Review of a minibinder against a Spartinivicinus bulb-type lectin domain-containing protein

Target sequence, possibly a single domain of the protein: MSNARALNSGQVLLPTNPQDKKNINEGLVSPNNQFQLQYQNDGNIVLYEQLSKAPREVVQNGGTNHKITPATSYAIVAGNKDLDGKYNGRLVIVDNGSAFWYTDAQGPNNCNLYLNNDGALYFALSEDGSKTIVDIAKGTFVSSEKRAKAS

Starting sequence of the 91-residue binder: MSSSSSSSSGIVDLGDPSEAREFVYNMLLANLKGDAAKNAEYLKRFLKNLKQLFEDEELKERIEEILEKLDEGNLEEAIESAKEFAEELKS

Predicted starting complex, target first:
Amino acid sequence: MSNARALNSGQVLLPTNPQDKKNINEGLVSPNNQFQLQYQNDGNIVLYEQLSKAPREVVQNGGTNHKITPATSYAIVAGNKDLDGKYNGRLVIVDNGSAFWYTDAQGPNNCNLYLNNDGALYFALSEDGSKTIVDIAKGTFVSSEKRAKAS
Amino acid sequence: MSSSSSSSSGIVDLGDPSEAREFVYNMLLANLKGDAAKNAEYLKRFLKNLKQLFEDEELKERIEEILEKLDEGNLEEAIESAKEFAEELKS
């Protein structure tokens, strides 16, 4: 039995509408269904604790905190081939072809992001591998000038 | 709309050919509908980053064909090539 669920290298997390009840299971959900990492249409990425009662409690909150274009936006654990390798081992929010935000935490090359049954987020090469604890409240915004020039 | 892959959506597995095709289709469609497609530099950046997401050589080659037209300054040809690619992905 796995105690964690991964957003693997090669997977992307799409933004969803957090007000839609059909979204209750969207995103990265721990195996015990008690914790959920969700990227949202308002540009936020949120770790919720899903108690058996509503409403969901926000445990951590990060992301761009600005308007995105949901149809061309996603979150990814960038590998060494993604975004010219600039964000390898980090969770990155991409909107309209540009990185907007990335975690200060950085895992090894081509790592996965795990969410376990205790609500911990971590980067690792496998569920049981060496862990780099991730706090999505600690991230860095990419300035508008740098985004325009890097494109 | 894509077929239900795991019933828990919001995560797309770009290693799955069906999910990757749908993702590329939706990304192309969204980009081509806006005024962003009229800016060659934004379209080029978008396609370069999109190409880097996949291992599928067929998808990468098709994206590279569009990028080559952009590098040649042929924006209208690049947009038309992108539209053709999107139609192929829909089928």

The site had two parts. At one, the binder's short strand and flanking loops formed backbone hydrogen bonds with target G10, V12, L14 and G27. At the other, the binder's first two helices covered target A71, T72, Y74 and I76 and reached the loops carrying target L83, D84 and G97. All structures here were predicted, and every binding outcome was computed from their interfaces rather than measured.

Each variant was compared with the parent sequence, meaning the best design up to that point. Mutations always refer to the binder.

S9W with M27L was predicted to be highly damaging. In the parent sequence, binder S9 made a backbone hydrogen bond to target G27 from the loop before the strand, while M27 in the first helix rested against target T72 and Y74. The variant could not be placed reliably on the target. Tryptophan may have crowded the loop, or branched leucine may have lacked methionine's reach.

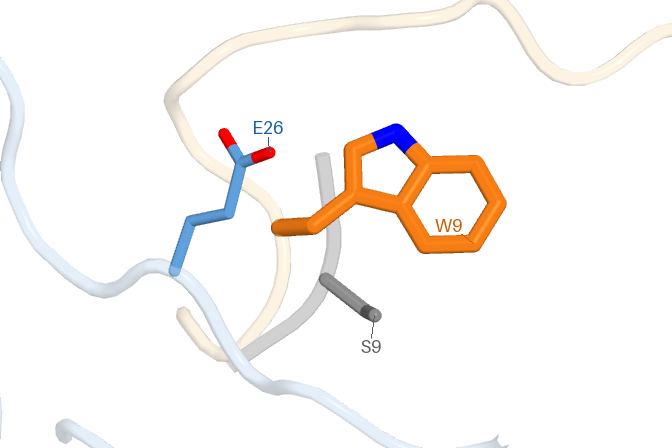
S9W is shown near target E26, with the old side chain in gray, the new one in orange and the target in blue. In every panel, a dashed line is a polar contact in that particular model; the text counts only contacts that most of the models share.

R45Q and N49Y, both in the second helix, were expected to hurt badly. Binder R45 and N49 had each hydrogen-bonded to the backbone of target G97, and N49 also lay against target L83. No dependable binding arrangement emerged, perhaps because a tyrosine ring could not fit where the small amide had met the backbone, although R45Q could also have contributed.

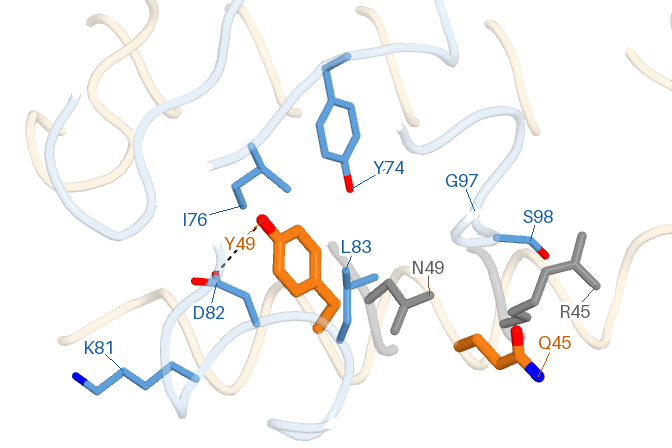
N49Y and R45Q are shown with target Y74, I76, L83 and G97.

Pairing S9Q with Q52F was predicted to destabilize the complex severely. Binder S9 had bonded to target G27 through its backbone, which glutamine could in principle still do. Binder Q52, in the second helix, had hydrogen-bonded to target L83 and D84. Phenylalanine may have been a poor match for that largely charged loop, but the variant's position was too uncertain to tell.

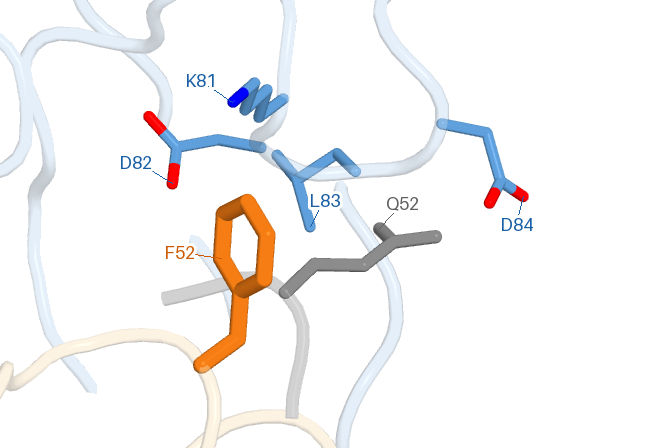
Q52F is shown beside target K81, D82, L83 and D84.

For L53A with F54V, the prediction was a strongly destabilized complex. Binder L53 had covered target Y74 and I76 from the second helix, whereas F54 in the following loop had no lasting contact. The variant found no clear docking position. Shrinking both side chains plausibly removed hydrophobic cover from the target, support from the binder's own fold, or both.

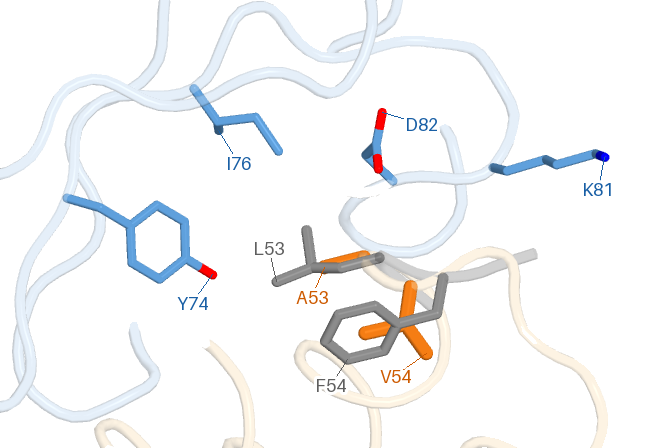
L53A and F54V are shown with target Y74, I76, K81 and D82.

The variant carrying S9H and V12N was expected to hurt binding greatly. Binder V12 had sat mid-strand, pairing its backbone with target V12 and setting its side chain against target V12 and L14. Asparagine is polar and less suited to a strand than valine, which may explain why no convincing complex formed. Any effect of histidine on the bond to target G27 could not be separated out.

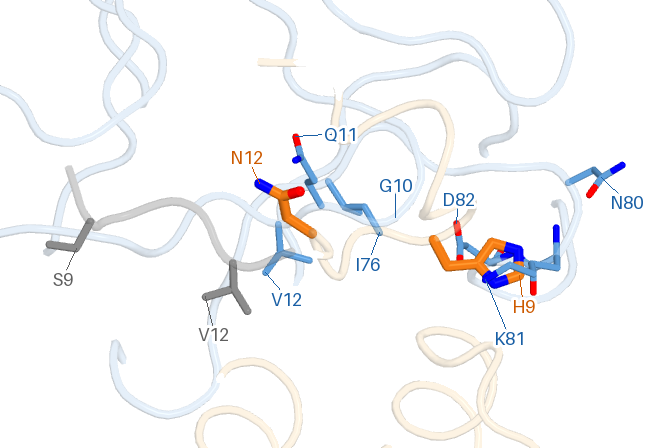
V12N and S9H are shown with target G10, Q11, V12 and I76, with the variant overlaid on the parent's pose.

Together, L14V and F23Y were predicted to be very damaging. Binder L14, just past the strand, had made a backbone hydrogen bond to target G10, and F23 in the first helix had nestled among target V12, L14 and Y74. Although both mutations were conservative, the binding mode became uncertain. A hydroxyl may have been costly in that hydrophobic cluster, or valine may have altered the strand's exit.

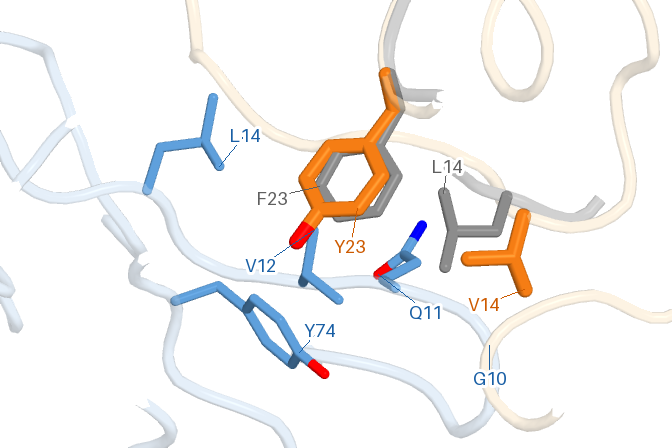
F23Y and L14V are shown with target G10, V12, L14 and Y74, with the variant superimposed on the parent's pose.

D13Y combined with Q52R was predicted to destabilize the complex sharply. Binder D13 had leaned on target Q11 from the strand, and binder Q52 had bonded to target L83 and D84. Arginine might seem a natural partner for target D82 or D84, yet the variant had no trustworthy placement. Added bulk at either position may have outweighed any charge attraction.

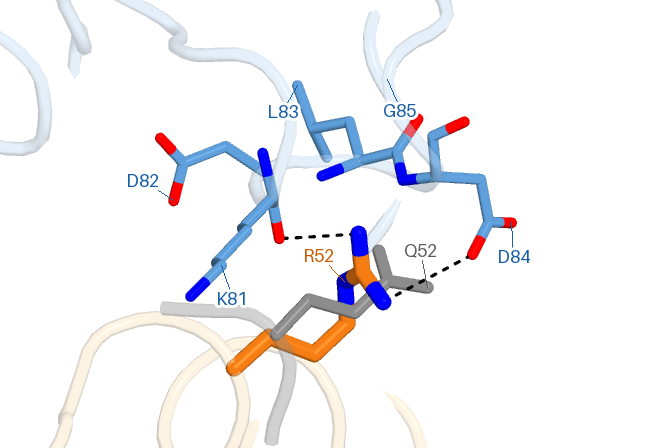
Q52R is shown beside the target loop from K81 to G85.

I11Q and L53F were expected to hurt substantially. Binder I11 had fitted against target L7, Q11, G27 and L28 from the strand, while binder L53 met target Y74 and I76. The new contacts could not be established. Glutamine probably suited the leucine-lined patch poorly, and phenylalanine, though hydrophobic, may have had an unsuitable shape.

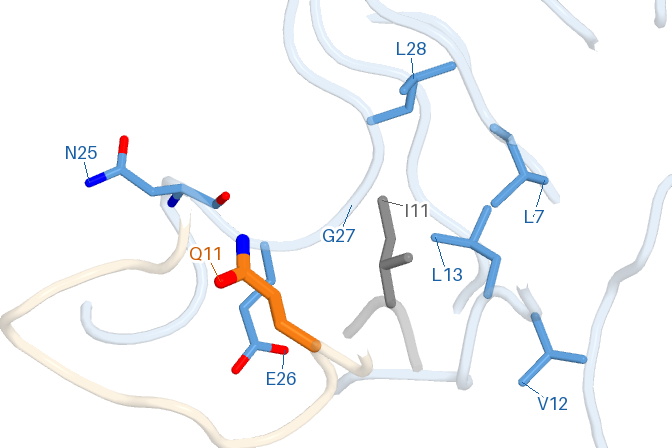
I11Q is shown with target L7, L13, G27 and L28, with the variant laid over the parent's pose.

S5K with G10V was predicted to stabilize the complex, and this variant became the parent sequence. Binder position 5 had no persistent contact before or after. Binder V10 kept glycine's backbone hydrogen bond to target L14 and added contacts with target L13, L14, E26 and G27. Filling this space from the loop was the likelier source of the gain, which came even though binder S9 and I11 lost their contacts with target G27.

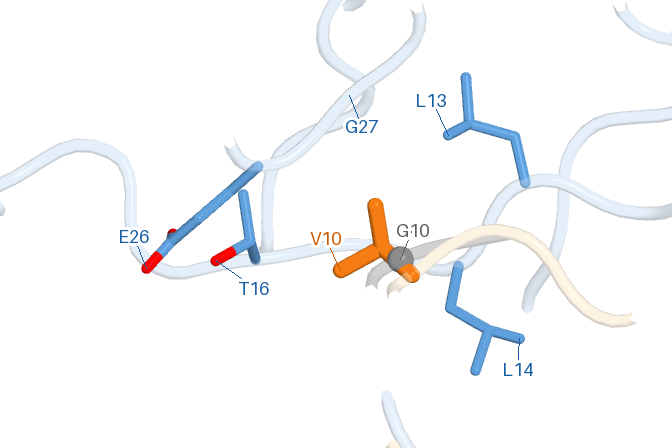
G10V is shown among target L13, L14, T16, E26 and G27.

Adding L28I and Y42M was predicted to be advantageous, and both were carried forward. Binder position 28, in the first helix, made no steady contact with either side chain. In the second helix, M42 only grazed target N96, where Y42 had made no regular contact. These contacts did little to explain the improvement.

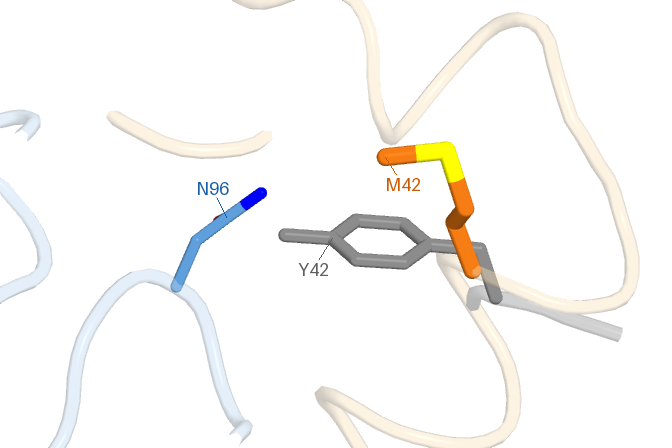
Y42M is shown near target N96.

V10F with F46Q was predicted to be severely damaging. In the parent sequence, binder V10 lay against target L13, E26 and G27, and F46 in the second helix against target T72 and N96. The variant docked differently: binder F10 moved to target G10, Y74 and I76, and binder Q46 to target Q11 and V12. An oversized residue in the loop or the loss of the helix's aromatic ring could have undermined the original arrangement.

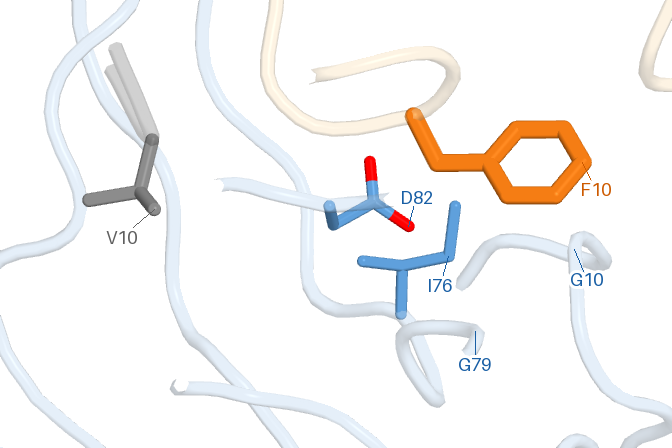
V10F is shown with target G10, I76, G79 and D82, with the parent binder overlaid on the new pose.

N31Y and E55S were expected to hurt considerably. In the first helix, binder Y31 exchanged asparagine's hydrogen bond to target N96 for contact with target T72 and a bond to the target G97 backbone. In the loop after the second helix, serine gave up the salt bridge from binder E55 to target K81. Contacts shifted elsewhere too, with binder V10 leaving target L13 and binder L53 reaching target D82. The new contacts apparently did not repay those lost.

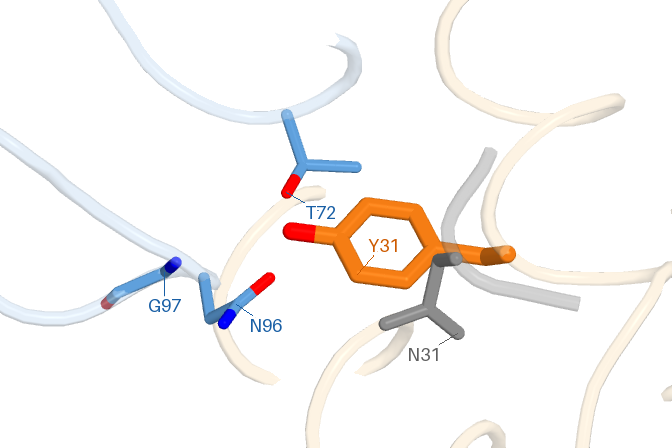
N31Y is shown with target T72, N96 and G97.

With S8G and V10K, the complex was predicted to be greatly destabilized. Binder position 8 only brushed the target loop around N25 in either form. Binder K10 retained the backbone bond to target L14 but lay along target L14, T16 and E26, without valine's contacts to target L13 and G27. Binder F46 also lost target N96. A long, charged side chain seemed a poor substitute for compact valine, though glycine may also have loosened the loop.

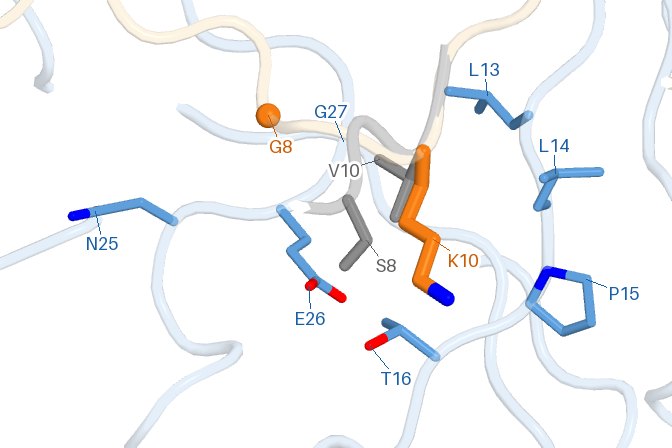
V10K and S8G are shown with target L13, L14, T16, N25, E26 and G27.

R45E alongside N49Y was predicted to be strongly damaging. By this stage binder R45 rested against target A150, while binder N49 still touched target L83 and bonded to the target G97 backbone. The variant could not be docked with any certainty. Both variants containing N49Y fared badly, which cast suspicion on tyrosine, but both also removed R45.

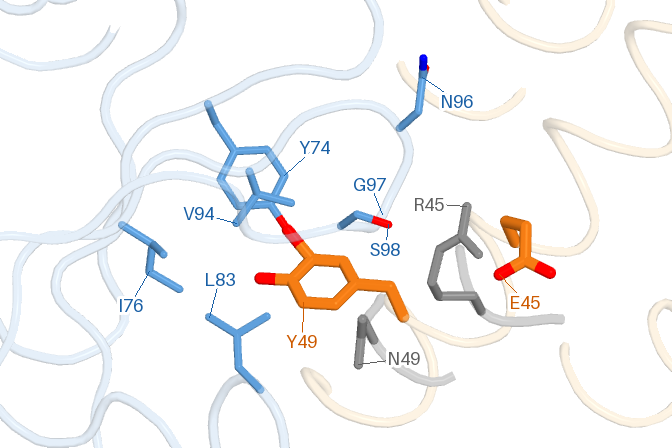
N49Y and R45E are shown with target Y74, L83, N96 and G97.

G34T with Q52A was expected to help, and both mutations were kept. Binder T34, in the loop between the first two helices, formed a hydrogen bond to target N96 where glycine had made no stable contact. Binder A52 gave up glutamine's bonds to target L83 and D84 and only skimmed target K81 and D82, while binder D13 lost contact with target Q11. The new bond may have outweighed these losses, or a small residue may simply have fitted position 52 better.

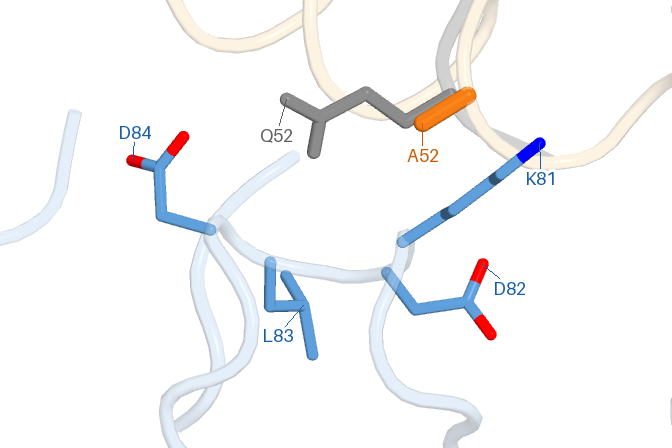
Q52A is shown beside target K81, D82, L83 and D84.

That variant was the best overall. It carried S5K, G10V, L28I, G34T, Y42M and Q52A, had a confidently modelled interface, and was predicted to be far more favorable than the starting design.

Final sequence: MSSSKSSSSVIVDLGDPSEAREFVYNMILANLKTDAAKNAEMLKRFLKNLKALFEDEELKERIEEILEKLDEGNLEEAIESAKEFAEELKS

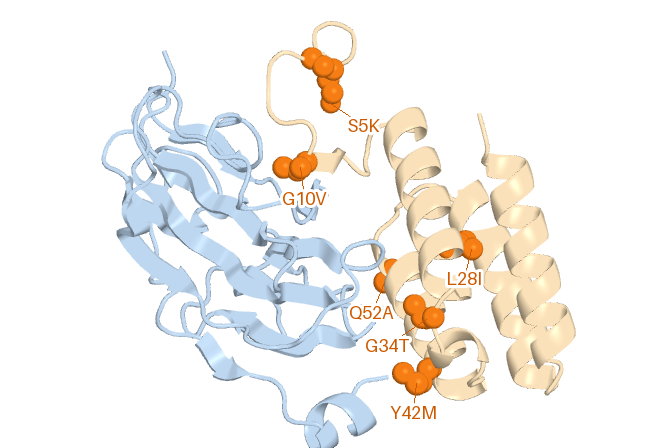
The final complex is shown with the target in pale blue, the binder in pale orange and the side chains that differ from the start as orange spheres.

Because mutations came in pairs, the preferences of single positions remained inferences. The predictions favored a binder whose positions 10, 12 and 14 paired through the backbone with target L14, V12 and G10, with compact valine at 10 and branched hydrophobic residues at 11 and 12. They favored hydrophobic cover around target Y74 from binder F23, M27 and L53. Around target N96 and G97, they favored an aromatic binder F46 and small hydrogen-bonding side chains at binder positions 31, 34 and 49. The hydrogen bonds of binder Q52 were dispensable, at least alongside T34.

The predictions disfavored variants with bulky replacements at binder positions 9, 10, 31, 49 or 52, added polarity at 11, 12, 23 or 46, alanine or phenylalanine at 53, or loss of the acidic side chain at 55. On the whole, they favored preserving the strand pairing and hydrophobic center while adding modest side chains at the edges.